The target is a STAS domain-containing protein.

Target sequence: MLVAERKDVPDFQRTWAVIALGGSLDEATVDQVEREIQQLGGAGARLIVDVSELHFLDDFGVDMLVLLAHHMHRQGGLMALTDRRGHMRQILGEAGLEGLLPLFGTVAEAMRGLEG

Starting antibody Fv, numbered sequentially along each chain: VH: EVQLVESGGGLVQPGGSLRLSCAASGFRIYYGEMNWVRQAPGKGLEWVGEIRTRYFKSTTHYAESVKGRFTISRDDSKNSLYLQMNSLKTEDTAVYYCARWEWLPFYKVGGKNYVDPWGQGTTVTVSS VL: DIVMTQTPLSLSVTPGQPASISCKSSQSLLDSDGRNLLNWVLQKPGQSPQRLIYEASNRDSGVPDRFSGSGSGTDFTLKISRVEAEDVGVYYCMQRLGPTTFGQGTKLEIK

Structure prediction before any mutation:
Amino acid sequence: MLVAERKDVPDFQRTWAVIALGGSLDEATVDQVEREIQQLGGAGARLIVDVSELHFLDDFGVDMLVLLAHHMHRQGGLMALTDRRGHMRQILGEAGLEGLLPLFGTVAEAMRGLEG
Amino acid sequence: EVQLVESGGGLVQPGGSLRLSCAASGFRIYYGEMNWVRQAPGKGLEWVGEIRTRYFKSTTHYAESVKGRFTISRDDSKNSLYLQMNSLKTEDTAVYYCARWEWLPFYKVGGKNYVDPWGQGTTVTVSS
Amino acid sequence: DIVMTQTPLSLSVTPGQPASISCKSSQSLLDSDGRNLLNWVLQKPGQSPQRLIYEASNRDSGVPDRFSGSGSGTDFTLKISRVEAEDVGVYYCMQRLGPTTFGQGTKLEIK
């Protein structure tokens, strides 16, 4: 079961969009997440995807994260993942995404880490 | 695994129309940079056109040789790519391939998901 | 459109001997990240095309190390250090900086 929620976190220097994912990001769920990203107006220029409650990721989910990161890069935007539980690091490493998708423990850490 | 399968080829008279289909599996087609490429008998590869991802508003581009006659579209609910060919000419005779270009050509991740998959092709013959 | 020019258009090679294919583009293929958006594609007889080299010099998984790509900007080279019978087919360079274009192809045959 996928749970995706938009959270707008005000920052007086920048505006971030935060999407929290829970359950599985896979063939059965990626269409729902894509629709929710469309409702955010294309994810904006600053995007955090919180994967703290995400327990499973298949090739369809990997494709979605990669394509979203690519889109953000092409727009000159910033994207990061957050994982309070620290469980996704190995999965992202096995998928080869560590260099593409920075991973932080909290949203606050991600916002500070990406300030440039 | 990632697979592309073309269909809809056949024999058609000059001036006729034909619609090709490309069914995708193993990925969502709306996240793919999708292309049509053709190969005339005994000739090299010729790019026909592209449809970009939803993030680039699904814009289309075409080779000059087909512009105005061919239209690329995508049906996300069927995970399929289409090529509508109108006003066909004998020089349009070819094997037509659909292909997805690698999303991150500067990045090699997980192997299989970042390969440029091609279909097996479907043959179009434009002859009187 | 970016024009891609391959030379030679045909090669006949004794097994075990080297082969070299040149590809020149009408403009630089470097993107804003400094990557050469040039791929080499092989079409073996009776098969669909398959990517061999990406970004000028990177071999795809499963491609033998006798294949190497080099070059930058507008001038690119594919080399096969020792040609084997399984290497027969048509080799294309293709660019992805703009709307895709292909070289004319180089047919590799065994003598």

All the structures and outcomes here are computed predictions, and none has been measured.

The first design makes the heavy-chain swaps Y30F and Y55V. Y30 hydrogen-bonds to target D31 and rests against E34, while Y55 lies on target I37, L68 and H71. The design ranks lower than the starting sequence, which remains the parent sequence. The complex cannot be placed reliably, so the cost could be the hydroxyl at 30, the ring at 55, or both.

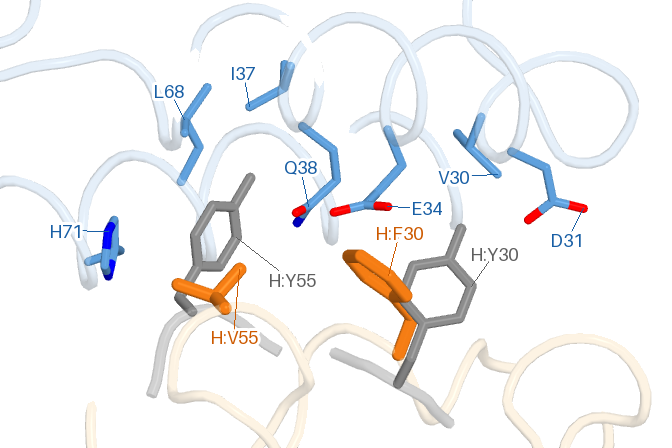
Heavy-chain Y30F and Y55V laid onto the earlier pose, with old side chains gray, new ones orange and target residues, including D31 and L68, blue. Here and below, any dashes link polar atoms that lie close in one sampled model; some don't hold up in repeat predictions, and the text doesn't count them.

Heavy-chain N113Y and Y114G change two CDR-H3 residues that make no consistent contact with the target. This design underperforms in silico. Again there is no trustworthy pose, and one guess is that these residues support the loop's shape.

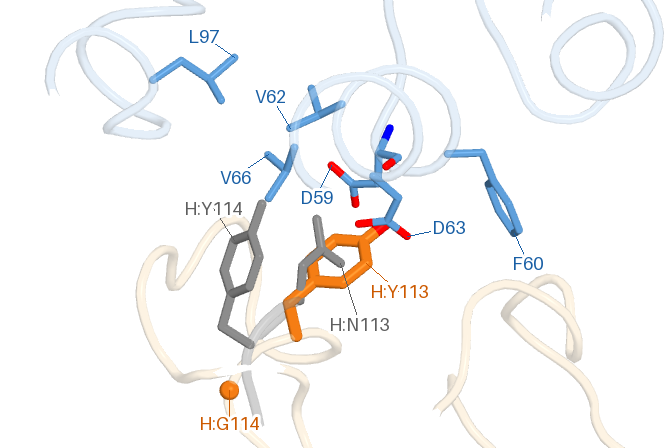
Heavy-chain N113Y and Y114G, with target F60, D63 and V66.

In CDR-H2, heavy-chain T53H and R54V replace a threonine with no regular partner and an arginine salt-bridged to target E34. The modelled interaction gets stronger, and this becomes the parent sequence. H53 reaches target L67, V54 only grazes target E34 and Q38, and heavy-chain Y55 now also leans on E34. The added packing may outweigh the lost salt bridge, though the swaps cannot be credited separately.

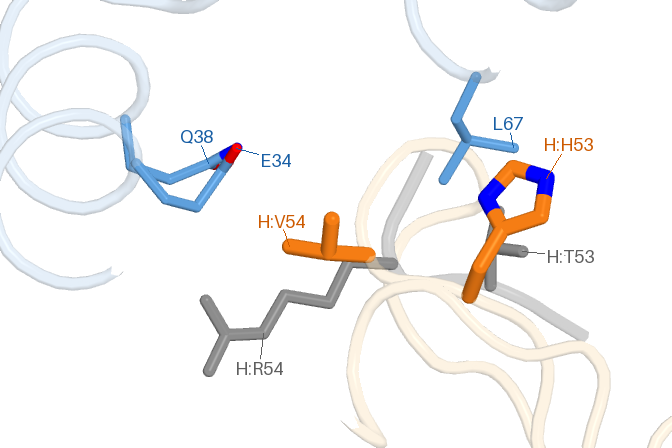
Heavy-chain T53H and R54V, with target E34, Q38 and L67.

Next come heavy-chain Y30R and F56N. Y30 hydrogen-bonds to target D31 and lies against D31 and E34, while F56 has no lasting contact. The design is superior by the score, so both swaps are carried forward. R30 forms a salt bridge with target E34 and N56 brushes target R74, although heavy-chain R28 loses its packing on target V30 and D31. Plausibly E34 benefits from regaining a positive partner, or position 56 from shedding an unused hydrophobic ring.

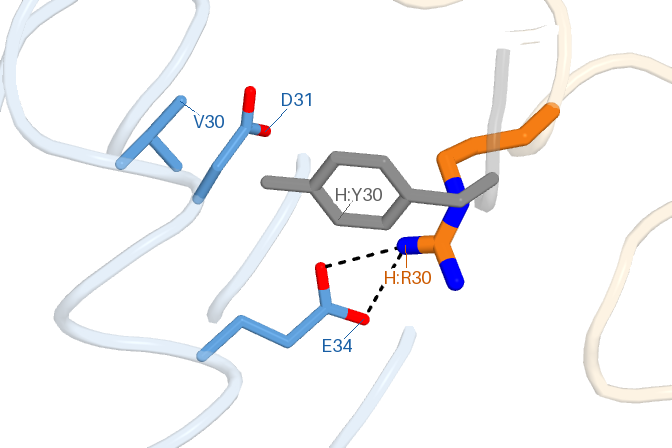
Heavy-chain Y30R, with target V30, D31 and E34.

Heavy-chain Y31M and Y55F replace two tyrosines that hydrogen-bond to target E34. Y31 also contacts target M64 and L67, and Y55 covers target Q38, L67, L68 and H71. The design ranks about level, and the parent sequence stays. Both new residues keep the packing without the hydrogen bonds, and M31 adds target V30, which suggests that bulk matters more here than the hydroxyls.

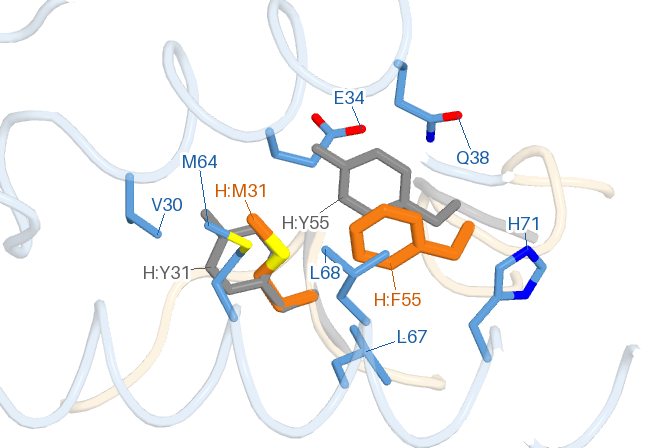
Heavy-chain Y31M and Y55F, with target E34, M64 and L67 and the old binder laid onto the new pose.

Heavy-chain I29V and G110Y alter positions that do not steadily touch the target. The ranking is essentially unchanged, and neither is kept. The binder shifts and Y110 meets target G96, apparently for no net benefit.

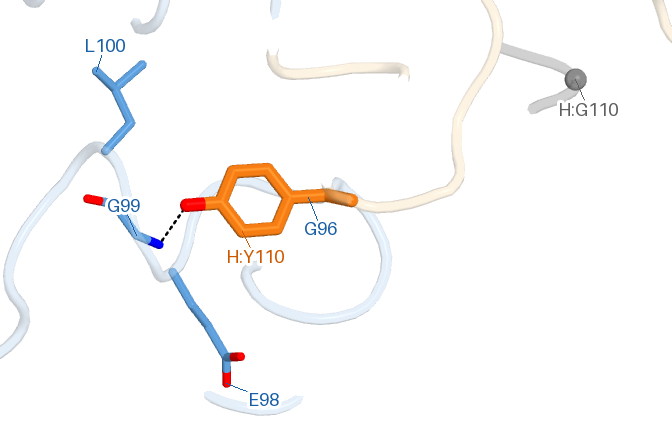
Heavy-chain G110Y, with target G96 and L100 and the old binder laid onto the new pose.

Heavy-chain Y31M and Y55F return alongside W103E and L104V. The tyrosines hydrogen-bond to target E34, W103 lies on target L67 and H70, and L104 skims target V66 and L100. This design outperforms the parent sequence in silico and replaces it. E103 retains the H70 contact and forms a salt bridge with target R74, V104 settles against target V66 and H70, and M31 and F55 preserve the tyrosines' packing. Since the tyrosine swaps alone were neutral, the gain probably involves the CDR-H3 pair, through charge pairing, a closer fit or both.

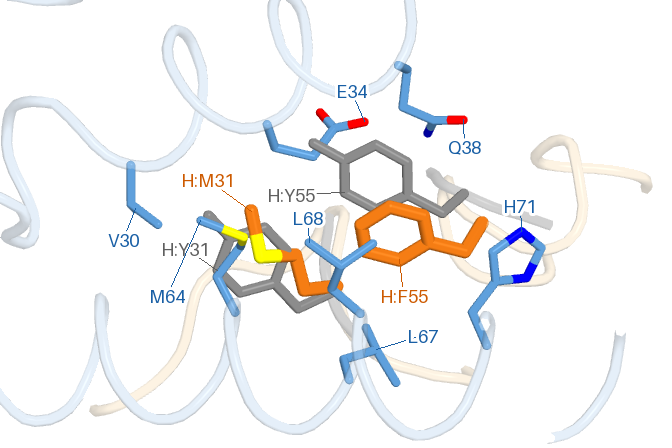
Heavy-chain Y31M and Y55F, with target E34, L67 and H71 and the old binder laid onto the new pose.

Another design pairs heavy-chain F27L with N113L. F27 lightly touches target F60 and D63, and N113 has no steady partner. It ranks far lower. The leucines' own contacts are no different, but the binder moves, and heavy-chain H53 and F55 both come off target L67. The effect may be indirect, through loop conformation.

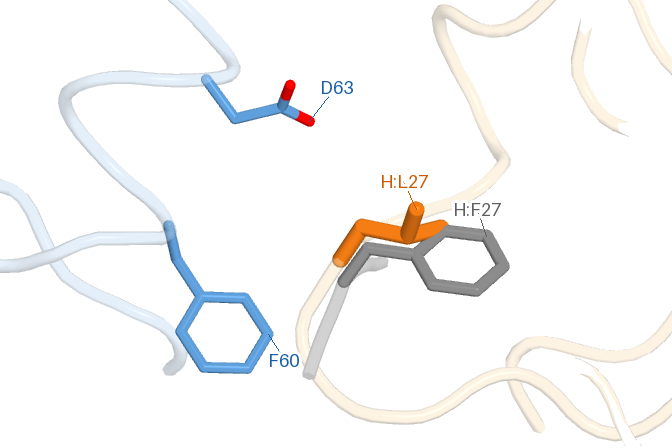
Heavy-chain F27L, with target F60 and D63.

Heavy-chain R28T, M31Y, G110Y and N113Y are tried together. R28 lies across target V30 and F60 and forms a salt bridge with D31, M31 contacts target E34, M64 and L67, and the other two lack stable contacts. The modelled interaction gets much weaker. In a shifted pose, Y31 hydrogen-bonds to target E34, Y110 and Y113 both do so to target D63, and T28 only just reaches target F60 and D63. The new bonds may not repay the loss of the arginine, but no single swap can be blamed.

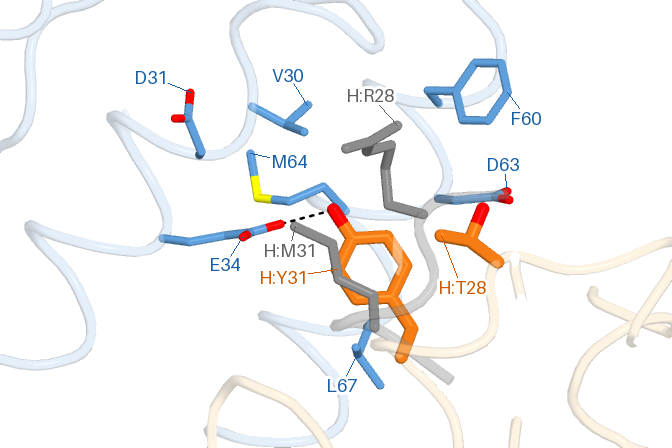
Heavy-chain R28T and M31Y, with target D31, E34 and F60.

Heavy-chain V54K comes with light-chain D33S. The valine rests on target E34, and the aspartate grazes target H73. The result is far inferior by the score. K54 makes a backbone hydrogen bond with target Q38 but no salt bridge with E34, and S33 has no steady contact. The pose changes, and heavy-chain H53 and F55 again lose target L67, a possible source of the drop.

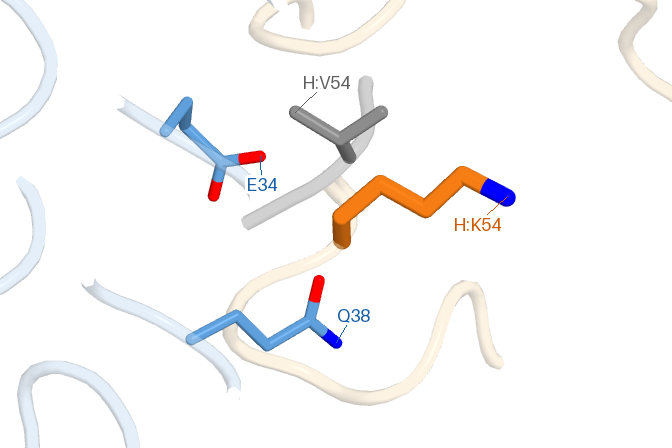
Heavy-chain V54K, with target E34 and Q38.

Heavy-chain R30Y and N56E follow. R30 pairs with target E34 but sits near the like charge of target R35, and N56 hydrogen-bonds to target R74. The design is on a par with the parent sequence, which is retained. Y30 hydrogen-bonds to target D31 and E56 forms a salt bridge with target R74, so one ion pair seems to be traded for another.

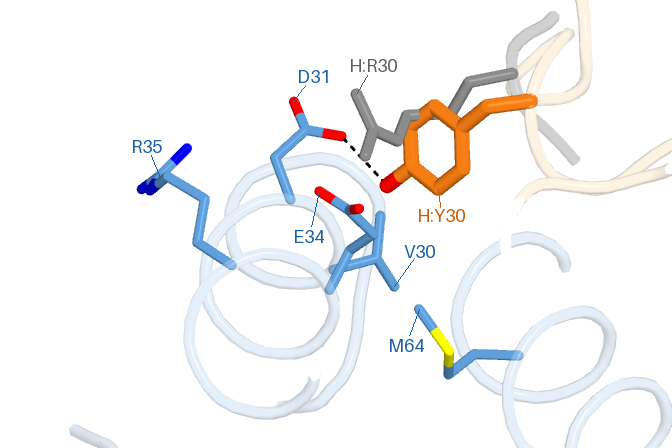
Heavy-chain R30Y, with target D31, E34 and R35.

Heavy-chain R28T and E103T change residues salt-bridged to target D31 and R74, respectively. The design underperforms by a wide margin in silico. No dependable pose emerges, though losing charge pairs at both ends of the interface is a reasonable explanation.

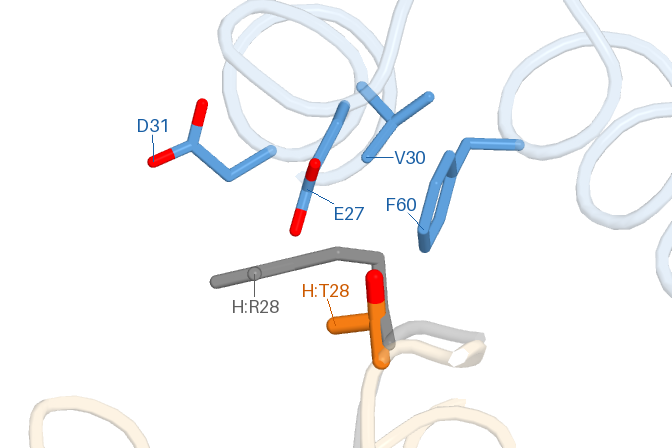
Heavy-chain R28T, with target V30, D31 and F60.

The next design combines heavy-chain M31Y, E103S, V104L and V109G. M31 sits on target E34, M64 and L67, E103 engages target H70 and R74, V104 contacts target V66 and H70, and V109 has no regular partner. It ranks lower. Y31 hydrogen-bonds to target E34, L104 adds target L67 and G109 brushes target G96, but S103 makes only glancing contacts. The missing salt bridge to R74 may contribute.

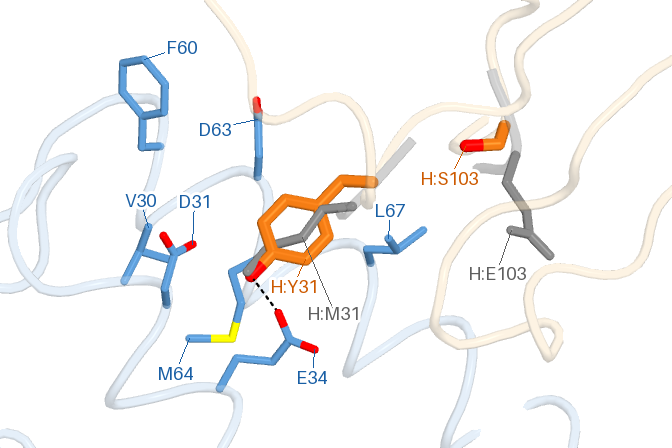
Heavy-chain M31Y and E103S, with target E34, M64 and L67.

The same four heavy-chain residues, starting from the same contacts, then take M31Y, E103G, V104P and V109G. The modelled interaction gets weaker. The binder shifts, Y31 hydrogen-bonds to target E34, neither glycine holds a contact, and P104 keeps target H70 but loses V66. CDR-H3 probably has less hold on the helix, and the glycines and proline may also reshape it.

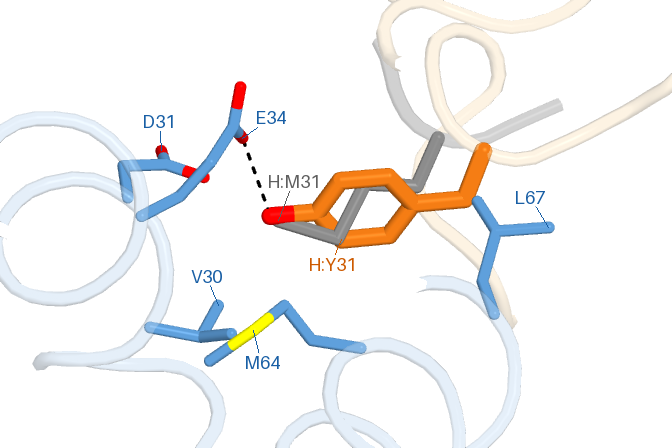
Heavy-chain M31Y, with target V30, E34 and L67.

Heavy-chain M31Y and E103W restore two starting residues, replacing the methionine on target M64 and L67 and the glutamate paired with target R74. This is inferior by the score. In an altered pose, Y31 hydrogen-bonds to target E34, and W103 rests on target H70 with no salt bridge. Leaving R74 unpaired is again a candidate cause, although M31Y accompanies that loss here and in the previous two designs.

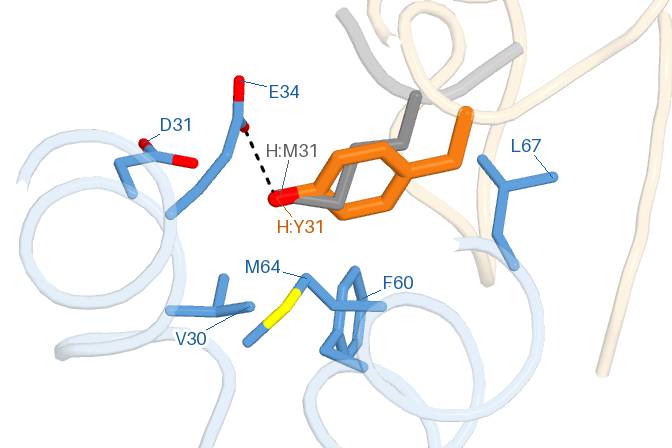
Heavy-chain M31Y, with target E34, M64 and L67.

Heavy-chain G26W and E103F replace a glycine that skims target F60 and the glutamate at target H70 and R74. The ranking holds about steady, and the parent sequence stays. W26 still only skims F60 and F103 lies on H70, while light-chain D31 and D33 now form salt bridges with target R74. The glutamate may therefore be dispensable when other acids take over.

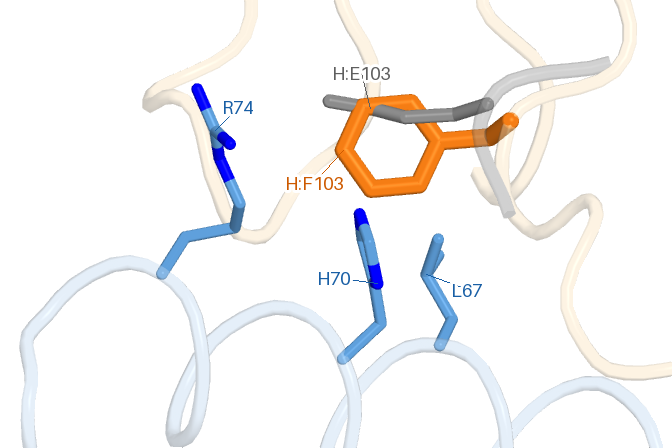
Heavy-chain E103F, with target L67, H70 and R74.

Heavy-chain R28F and V104T change the arginine on target V30, D31 and F60 and the valine on target V66 and H70. The design ranks far lower. F28 lies against target E27, V30 and F60 but cannot pair with D31, and T104 retains only a faint touch on target H70. The lost charge, the lost hydrophobic contact or both could be responsible.

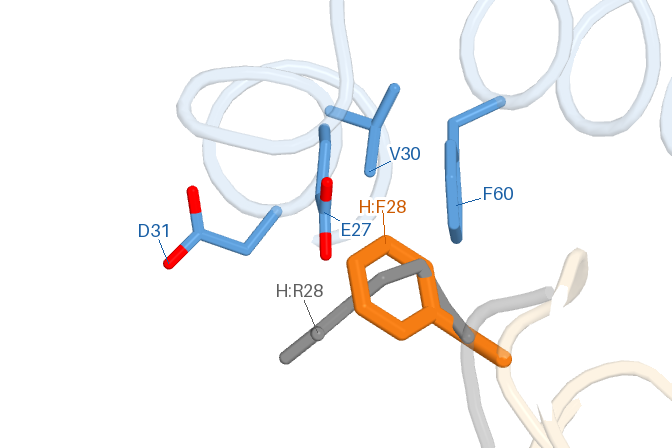
Heavy-chain R28F, with target E27, V30, D31 and F60.

The best design overall carries heavy-chain Y30R, Y31M, T53H, R54V, Y55F, F56N, W103E and L104V. It ranks far higher than the start, and its interface is predicted with confidence.

Final sequence: VH: EVQLVESGGGLVQPGGSLRLSCAASGFRIRMGEMNWVRQAPGKGLEWVGEIRHVFNKSTTHYAESVKGRFTISRDDSKNSLYLQMNSLKTEDTAVYYCARWEEVPFYKVGGKNYVDPWGQGTTVTVSS VL: DIVMTQTPLSLSVTPGQPASISCKSSQSLLDSDGRNLLNWVLQKPGQSPQRLIYEASNRDSGVPDRFSGSGSGTDFTLKISRVEAEDVGVYYCMQRLGPTTFGQGTKLEIK

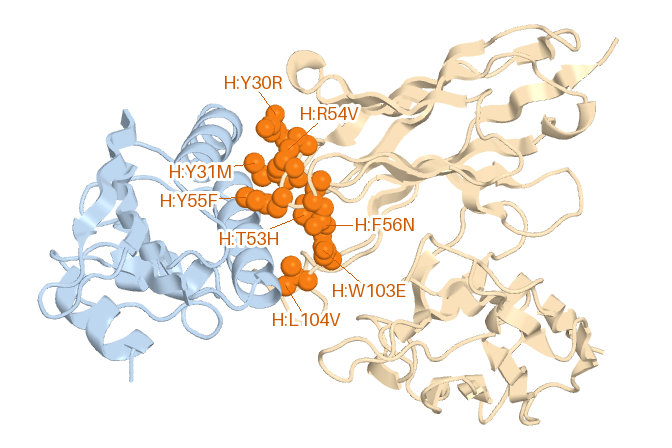
The whole final complex, with the target pale blue, the binder pale orange and side chains that differ from the start as orange spheres.

The predictions favor a binder that covers the hydrophobic helix face at target M64, V66, L67 and L68 and matches the charges on either side. At the acidic end, that means heavy-chain R28 for target D31, and an arginine or hydrogen-bonding tyrosine at 30. In the middle, the favored heavy-chain set is methionine at 31, histidine at 53, valines at 54 and 104, and an aromatic ring at 55 that needs no hydroxyl. At the basic end, target R74 appears to want an acidic partner, whether heavy-chain E103 or the light-chain aspartates.

Because the swaps always came in groups, these preferences are inferences. On that footing, the predictions argue against replacing heavy-chain R28, shrinking 55, putting lysine at 54, or disturbing 27, 113 and 114 despite their scant contacts. They also disfavor changes that leave target R74 unpaired or pull CDR-H2 off target L67.